Engineer: The target is CsgH, a curli-like amyloid fiber formation chaperone from Rhizobiaceae.

Target sequence: MNGQTILGNSSDPRIKACGVRIGGQEMATLRPFIEGAADLNGSFALSIAKQSPGGSSTTSQKNRFSEGSLGDTQVVINRPGRVRITLVVTDDAGKTLCDLDQTIELSQPMTRI

Starting minibinder: MTATLEVLDRRPDRLSARLRVDDAEIEITFEGPNPSLAKQIARIGNVTFVLDPARGRAYAYFDD

Predicted starting complex, target first:
């Protein structure tokens, strides 16, 4: 199963790309990221909201980052489902580096035959 | 390092908990009538935070 990347928006020239990478076969693993200048420091907020017949769930995560990396940050949720992903990454001066708000459909788990 | 886990709400159809580790804050909430398939996991660094609505439990541990 190939991974999926959900791209965020940035108007800051220090950011080449940002967003959330989605992987995993049985469970979905969601990892926020930024790519660009290595001197970036700041904070980020990630929110994952999933709707399913059994109910609704929300995972939110806030943390600092340094050296241009959001670190080893991930959220693991079941497949399948409809998921709203939001990510805001802000530098220490208060400038928004990345903004993402998208709803996606996570596919059913696949077993290789 | 300072780690604090707080259960914010525990009802038959809702479980909410918050973990704070240093500057990181993770909050996980489930609400709905069928919690048996709603386990959720968040990881940051070597910390794993688990919400298990089917058992009415929230817990965290430091690992790898």
């Amino acid at each position: 199963m190939n991974g999926q990347t959900i791209l965020g928006n940035s108007s800051d020239p220090r950011i080449k790309a940002c967003g959330v990478r989605i992987g995993g076969q049985e469970m979905a693993t969601l990892r926020p990221f930024i790519e660009g200048a290595a001197d970036l420091n700041g904070s980020f907020a990630l929110s994952i909201a999933k709707q399913s017949p059994g109910g609704s769930s929300t995972t939110s995560q806030k943390n600092r980052f340094s050296e241009g990396s959001l670190g080893d940050t991930q959220v693991v949720i079941n497949r399948p489902g409809r998921v709203r992903i939001t990510l805001v990454v802000t530098d220490d001066a208060g400038k928004t580096l990345c903004d993402l708000d998208q709803t996606i459909e996570l596919s059913q788990p696949m077993t290789r035959i | 390092m300072t780690a604090t886990l707080e259960v914010l709400d525990r009802r038959p159809d809702r479980l909410s908990a918050r973990l704070r580790v240093d500057d990181a804050e993770i909050e996980i909430t489930f609400e709905g009538p069928n919690p048996s398939l709603a386990k959720q996991i968040a990881r940051i660094g070597n910390v794993t935070f688990v919400l298990d609505p089917a058992r009415g439990r929230a817990y965290a541990y430091f690992d790898d």

All structures and binding outcomes here are computed predictions, and none has been measured.

The first trial is P33D, in a binder loop where the proline only grazes the target's G54. Is predicted binding lost?

Analyst: Yes, it declines. The aspartate also just grazes G54, while the binder's D23 and I44 stop packing against the target's R64 and N63. Proline may help by holding the loop in shape.

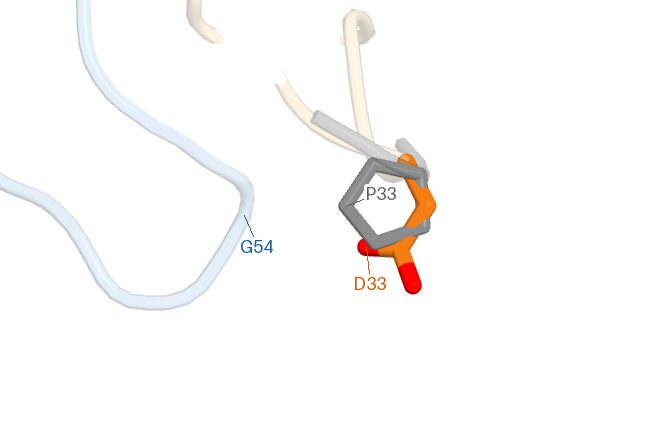
P33D is shown near G54, with the old side chain gray, the new one orange and target residues blue. Here and below, any dashes link polar atoms that lie close in one sampled model; the text goes by what most predictions agree on, which may be fewer bonds.

Engineer: The binder's Q40 packs against and hydrogen-bonds to the target's S57, while F49 has no steady target contact. With Q40R+F49V, would the complex be more or less stable?

Analyst: Much less stable in the prediction, with no reliable placement of the binder. Arginine may be too long for the site, or shrinking F49 may weaken the binder's fold. The pair doesn't separate these possibilities.

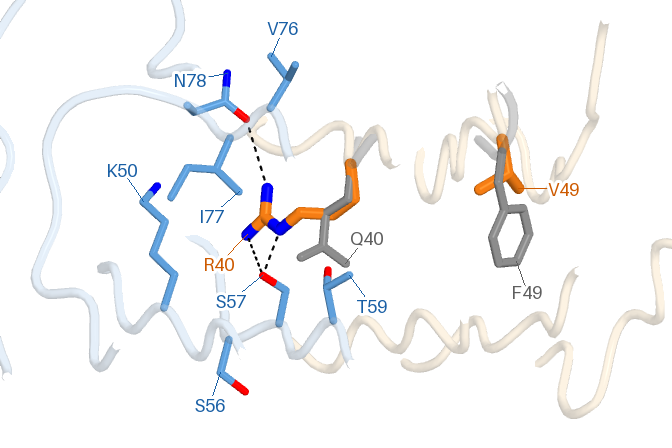
Q40R+F49V is shown with target residues including S57, T59 and I77.

Engineer: I44, on the binder's fourth strand, rests against the target's N63. Can I44V be regarded as beneficial?

Analyst: Yes, it is predicted to be, and it carries forward. Valine only brushes the target's Q61, N63 and D72, but the binder's A24 and K39 gain backbone hydrogen bonds to N63 and N78. A shorter side chain that still suits a strand may let the two proteins settle together.

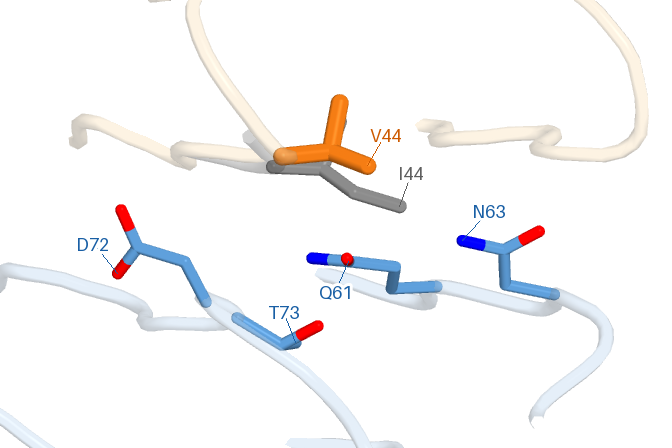
I44V is shown with the target's Q61, N63, D72 and T73.

Engineer: A24, on the binder's third strand, packs on the target's N63 and bonds to it through the backbone. Does A24D cost binding?

Analyst: Yes, modelled binding falls below the best design so far. Aspartate still packs on N63 and bonds to the target's R64 backbone, but the N63 bond goes. So do the binder's K39 bond to N78, Q40 packing on S57 and G45 pairing with D72. A larger, charged group here probably disturbs the wider fit.

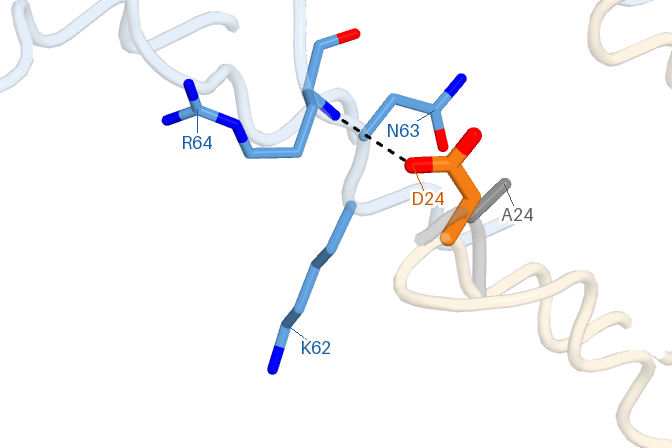
A24D is shown with the target's K62, N63 and R64.

Engineer: The binder's R43 pairs backbone to backbone with the target's Q74 and packs against it. What would R43E do to the stability of the complex?

Analyst: It is predicted to lower it. Glutamate keeps both contacts and even adds a hydrogen bond to Q74, so the contacts don't explain the decline. The charge reversal may be unfavorable.

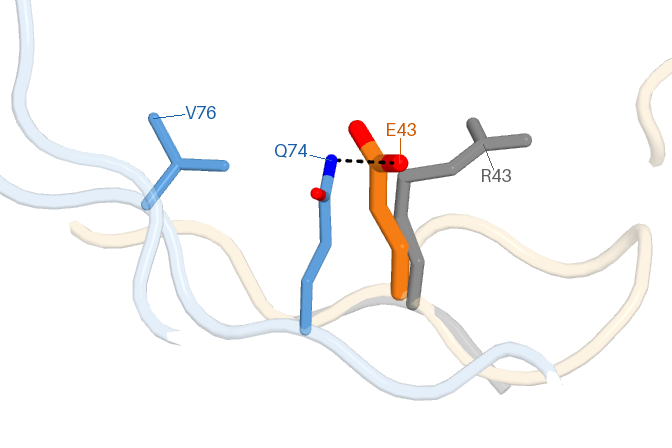
R43E is shown with the target's Q74 and V76.

Engineer: E31, on the binder's third strand, pairs with the backbone of the target's S56. Is E31S beneficial?

Analyst: No, it is computed to be inconsequential, and E31 stays. Serine makes the same pairing, which suggests the backbone does the work here.

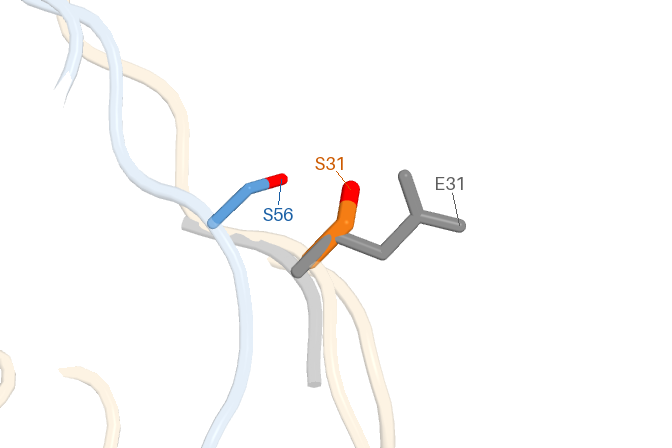
E31S is shown with the target's S56.

Engineer: In the best design so far, Q40 hydrogen-bonds to the target's S57 and T59 and packs on S57. Is binding lost with Q40H?

Analyst: Yes, expected binding weakens. Histidine keeps the S57 contacts and adds packing on I77, and the binder's F30 now meets S57. However, the T59 bond disappears, as does the bond from the binder's L37 to N78. A rigid ring probably cannot reach the partners that flexible glutamine can.

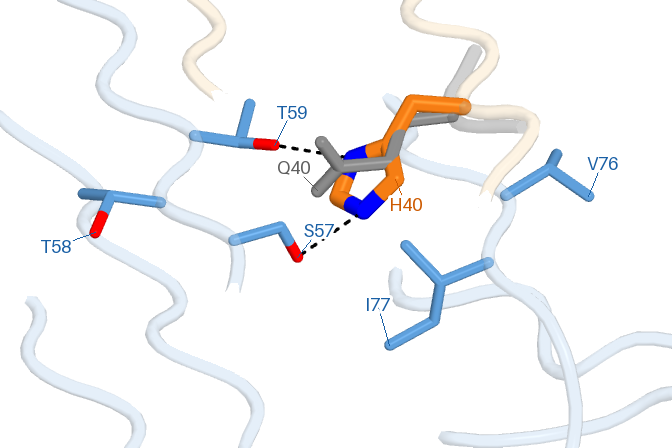
Q40H is shown with target residues including S57, T59 and I77.

Engineer: On the binder's third strand, I26 packs against the target's Q61 and E27 pairs with the S60 backbone. Would I26Y+E27N make the complex more or less stable?

Analyst: Far less stable, according to the prediction, which finds no trustworthy binding arrangement. Tyrosine may crowd Q61, and asparagine generally suits strands poorly, but neither can be blamed individually.

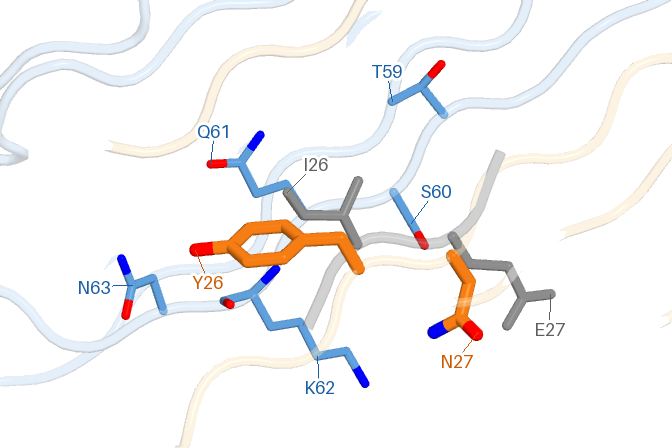
I26Y+E27N is overlaid on the earlier design's pose, with the target's T59 through N63.

Engineer: D23, in a binder loop, lies against the target's R64. Does D23N help engagement?

Analyst: No, it makes little predicted difference and is not kept. Asparagine packs on R64 too, so the negative charge appears dispensable.

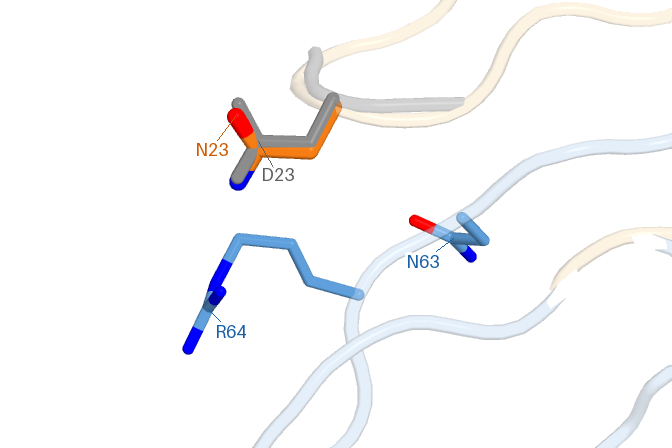
D23N is shown with the target's N63 and R64.

Engineer: Next is E27Q, where the binder's glutamate pairs with the target's S60 backbone. Is binding lost?

Analyst: No, it is preserved in the model, though E27 stays. Glutamine retains the pairing, so a neutral side chain of similar shape seems to serve equally well.

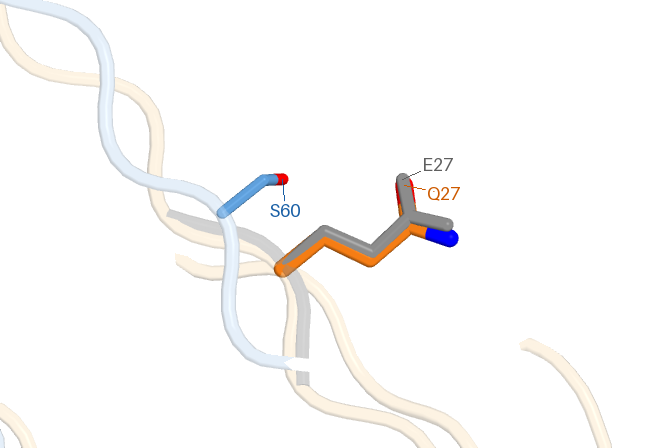
E27Q is shown with the target's S60.

Engineer: The binder's loop residue L37 makes a backbone hydrogen bond to the target's N78. More or less stable with L37D?

Analyst: More stable, as predicted, so L37D joins I44V in the best design so far. Aspartate keeps that bond, while the binder's K39 loses its bond to N78 and Q40 its bond to S57. The contacts don't account for the gain. Perhaps a polar residue suits this loop better than leucine.

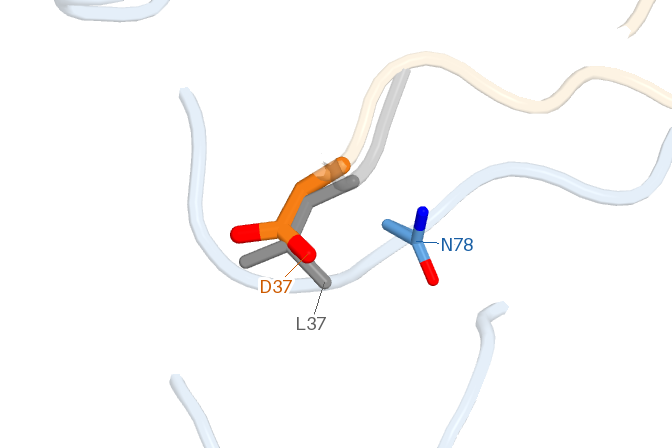
L37D is shown with the target's N78.

Engineer: K39, in the same loop, now only skims the target's M27, V76, I77 and N78. Can K39L be counted as beneficial?

Analyst: No, the predicted effect is negligible, and lysine stays. Leucine does pack on M27, a reasonable hydrophobic match, but that contact is probably too peripheral to matter.

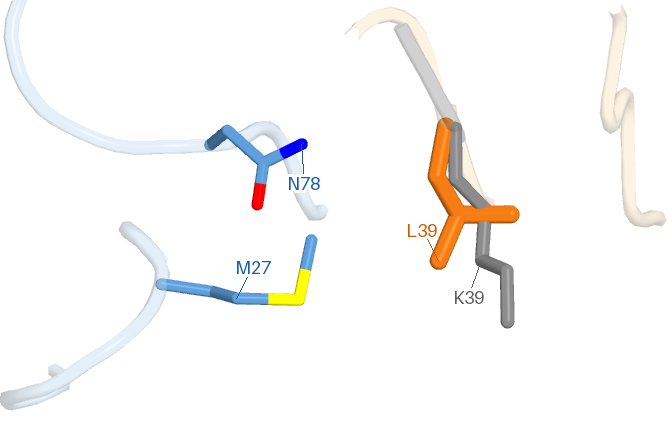
K39L is shown with the target's M27 and N78.

Engineer: Back at the binder's D23, which packs on the target's R64, does D23E weaken binding?

Analyst: No, computed binding holds level, and the change is not adopted. The longer glutamate keeps the packing and forms a salt bridge with R64. Water may compete for these charges, leaving little net gain.

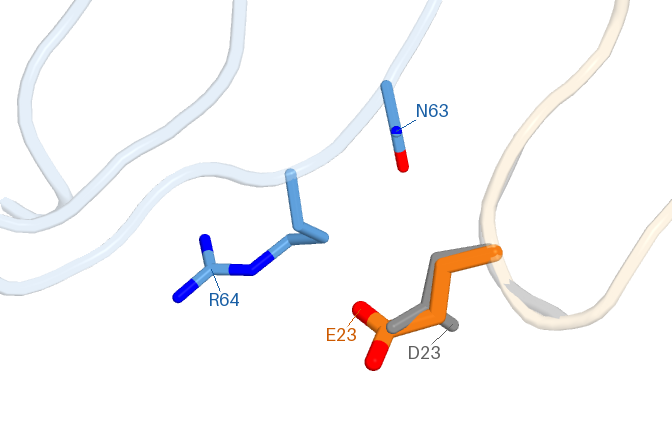
D23E is shown with the target's N63 and R64.

Engineer: A42, on the binder's fourth strand, makes only faint contact with the target's T59, Q61, Q74 and V75. Would the complex be more or less stable with A42Q?

Analyst: Less stable in the model. Glutamine packs on V75, and the binder's Q40 reaches I77. But Q40 no longer packs on S57, and the binder's A24 and G45 lose their backbone bonds to N63 and D72. A long polar side chain may wedge the strands apart.

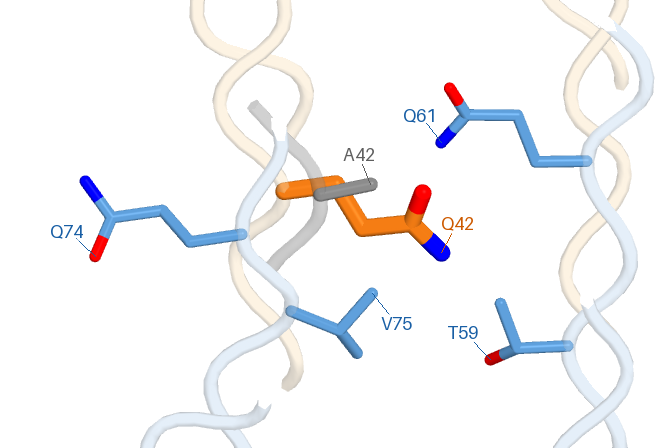
A42Q is shown with the target's T59, Q61, Q74 and V75.

Engineer: The binder's E25 and E27 pair with the backbones of the target's K62 and S60. Is E25L+E27A good for engagement?

Analyst: No, it is predicted to be strongly detrimental. Both pairings dwindle to glancing contacts, and the binder's D23, A24 and F30 lose interactions with R64, N63 and G54. Its S36 now bonds to the target's N78, and its D37 forms a salt bridge with K50 and a hydrogen bond with S52. The binder seems to shift away from its strand pairing, though which change drives that is unclear.

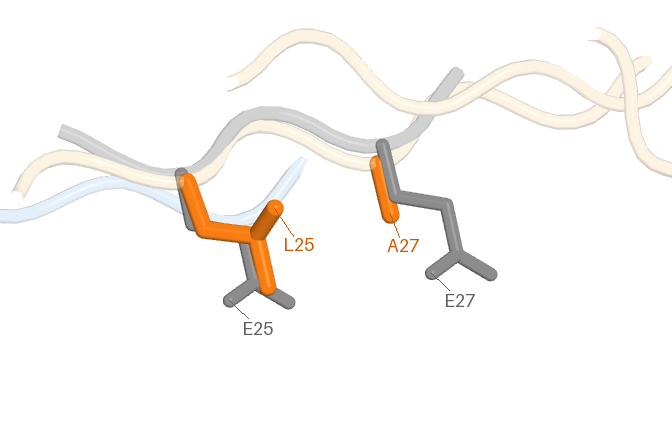
E25L+E27A is shown with the old binder overlaid on the new pose and no target residue near enough to draw.

Engineer: Is binding lost with K39R, given the binder lysine's light contact with the target's M27, V76, I77 and N78?

Analyst: No, it is expected to stay about the same, so K39 remains. Arginine brushes M27 and N78, and the binder's Q40 regains its bond to S57. Along with the leucine result, this suggests a tolerant position.

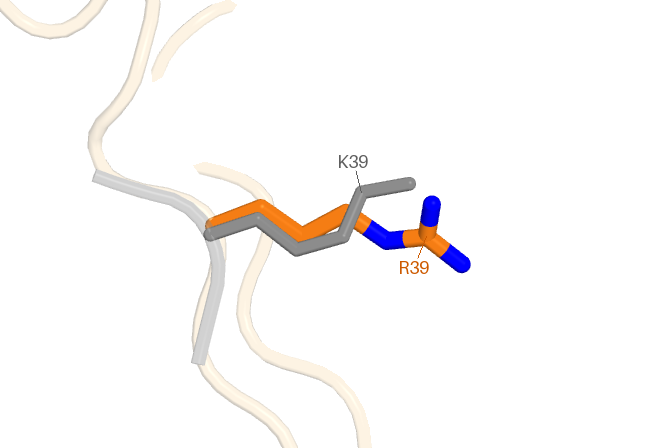
K39R is shown with no target residue near enough to draw.

Engineer: The binder's E27 pairs with the target's S60, and I28 packs against T59. How would E27F+I28V affect stability?

Analyst: The modelled complex is much less stable. Both local contacts survive, but the binder's A24 loses its bond to N63 and F30 its packing on S56. That hardly explains so large a drop. An aromatic ring replacing a polar side chain may be unwelcome, but this pair alone cannot show it.

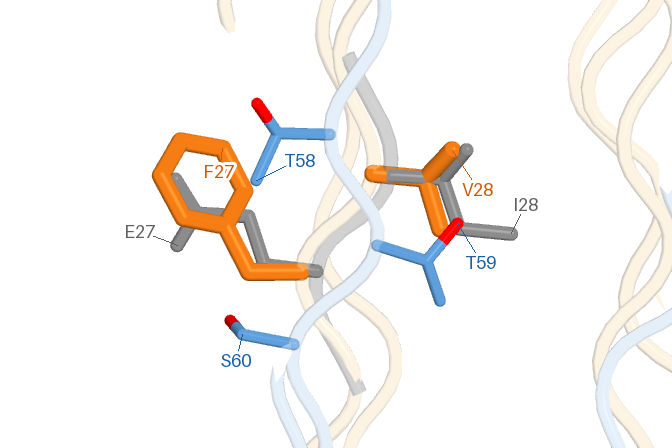
E27F+I28V is shown with the target's T58, T59 and S60.

Engineer: Now I28V+A42V, where the binder's I28 packs on the target's T59 and A42 lightly touches T59, Q61, Q74 and V75. Is that beneficial?

Analyst: Yes, the prediction improves, and both changes are kept. V28 still packs on T59, and V42 packs on V75. Glutamine at 42 also reached V75, so contact alone is not enough. Valine's compact, nonpolar shape probably fits better, though the credit belongs to the pair. The result also casts suspicion on E27F in the previous trial.

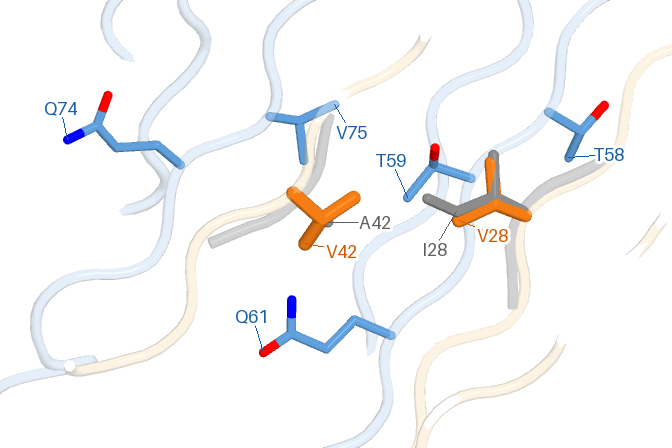
I28V+A42V is shown with target residues including T59, Q61 and V75.

Engineer: Which design is best overall?

Analyst: The one carrying I28V+L37D+A42V+I44V. Its predicted binding is far better than the starting design's, and its interface is modelled with confidence.

Final sequence: MTATLEVLDRRPDRLSARLRVDDAEIEVTFEGPNPSDAKQIVRVGNVTFVLDPARGRAYAYFDD

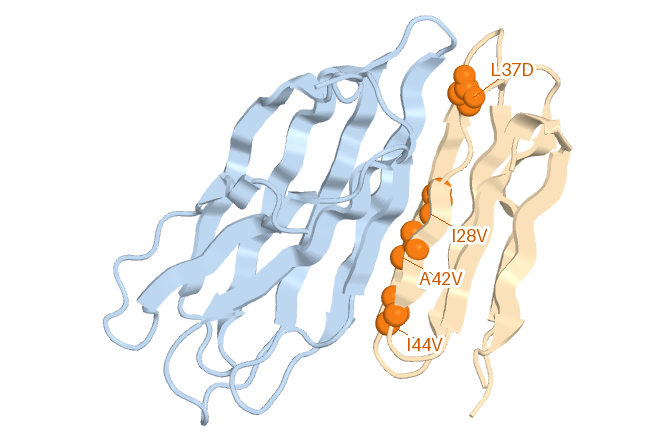
The final complex is shown with the target pale blue, the binder pale orange and side chains that differ from the start as orange spheres.

Engineer: What does this target want from a binder?

Analyst: The predictions favor backbone pairing along two target strands. On one side, the binder's E25, E27, T29, E31 and N34 pair with the target's K62, S60, T58, S56 and G54. On the other, its I41, R43 and G45 pair with V76, Q74 and D72.

Between those pairings, they favor modest nonpolar side chains: the binder's A24 against N63, I26 against Q61, V28 against T59 and V42 against V75, with valine at 44. The binder's F30 covers the target's G54 through S56. Glutamine is preferred at binder position 40, bonding to T59, along with proline at 33, aspartate at 37, arginine at 43, and glutamate or glutamine at 27. Positions 23, 31 and 39 tolerate the alternatives tried.

The predictions discourage aspartate at 24, glutamine at 42, histidine at 40 and charge reversal at 43. They also warn against paired changes that alter the middle of the third strand drastically, and against Q40R+F49V. An extra salt bridge or hydrogen bond is no guarantee of better predicted binding, especially when the backbone pairing suffers.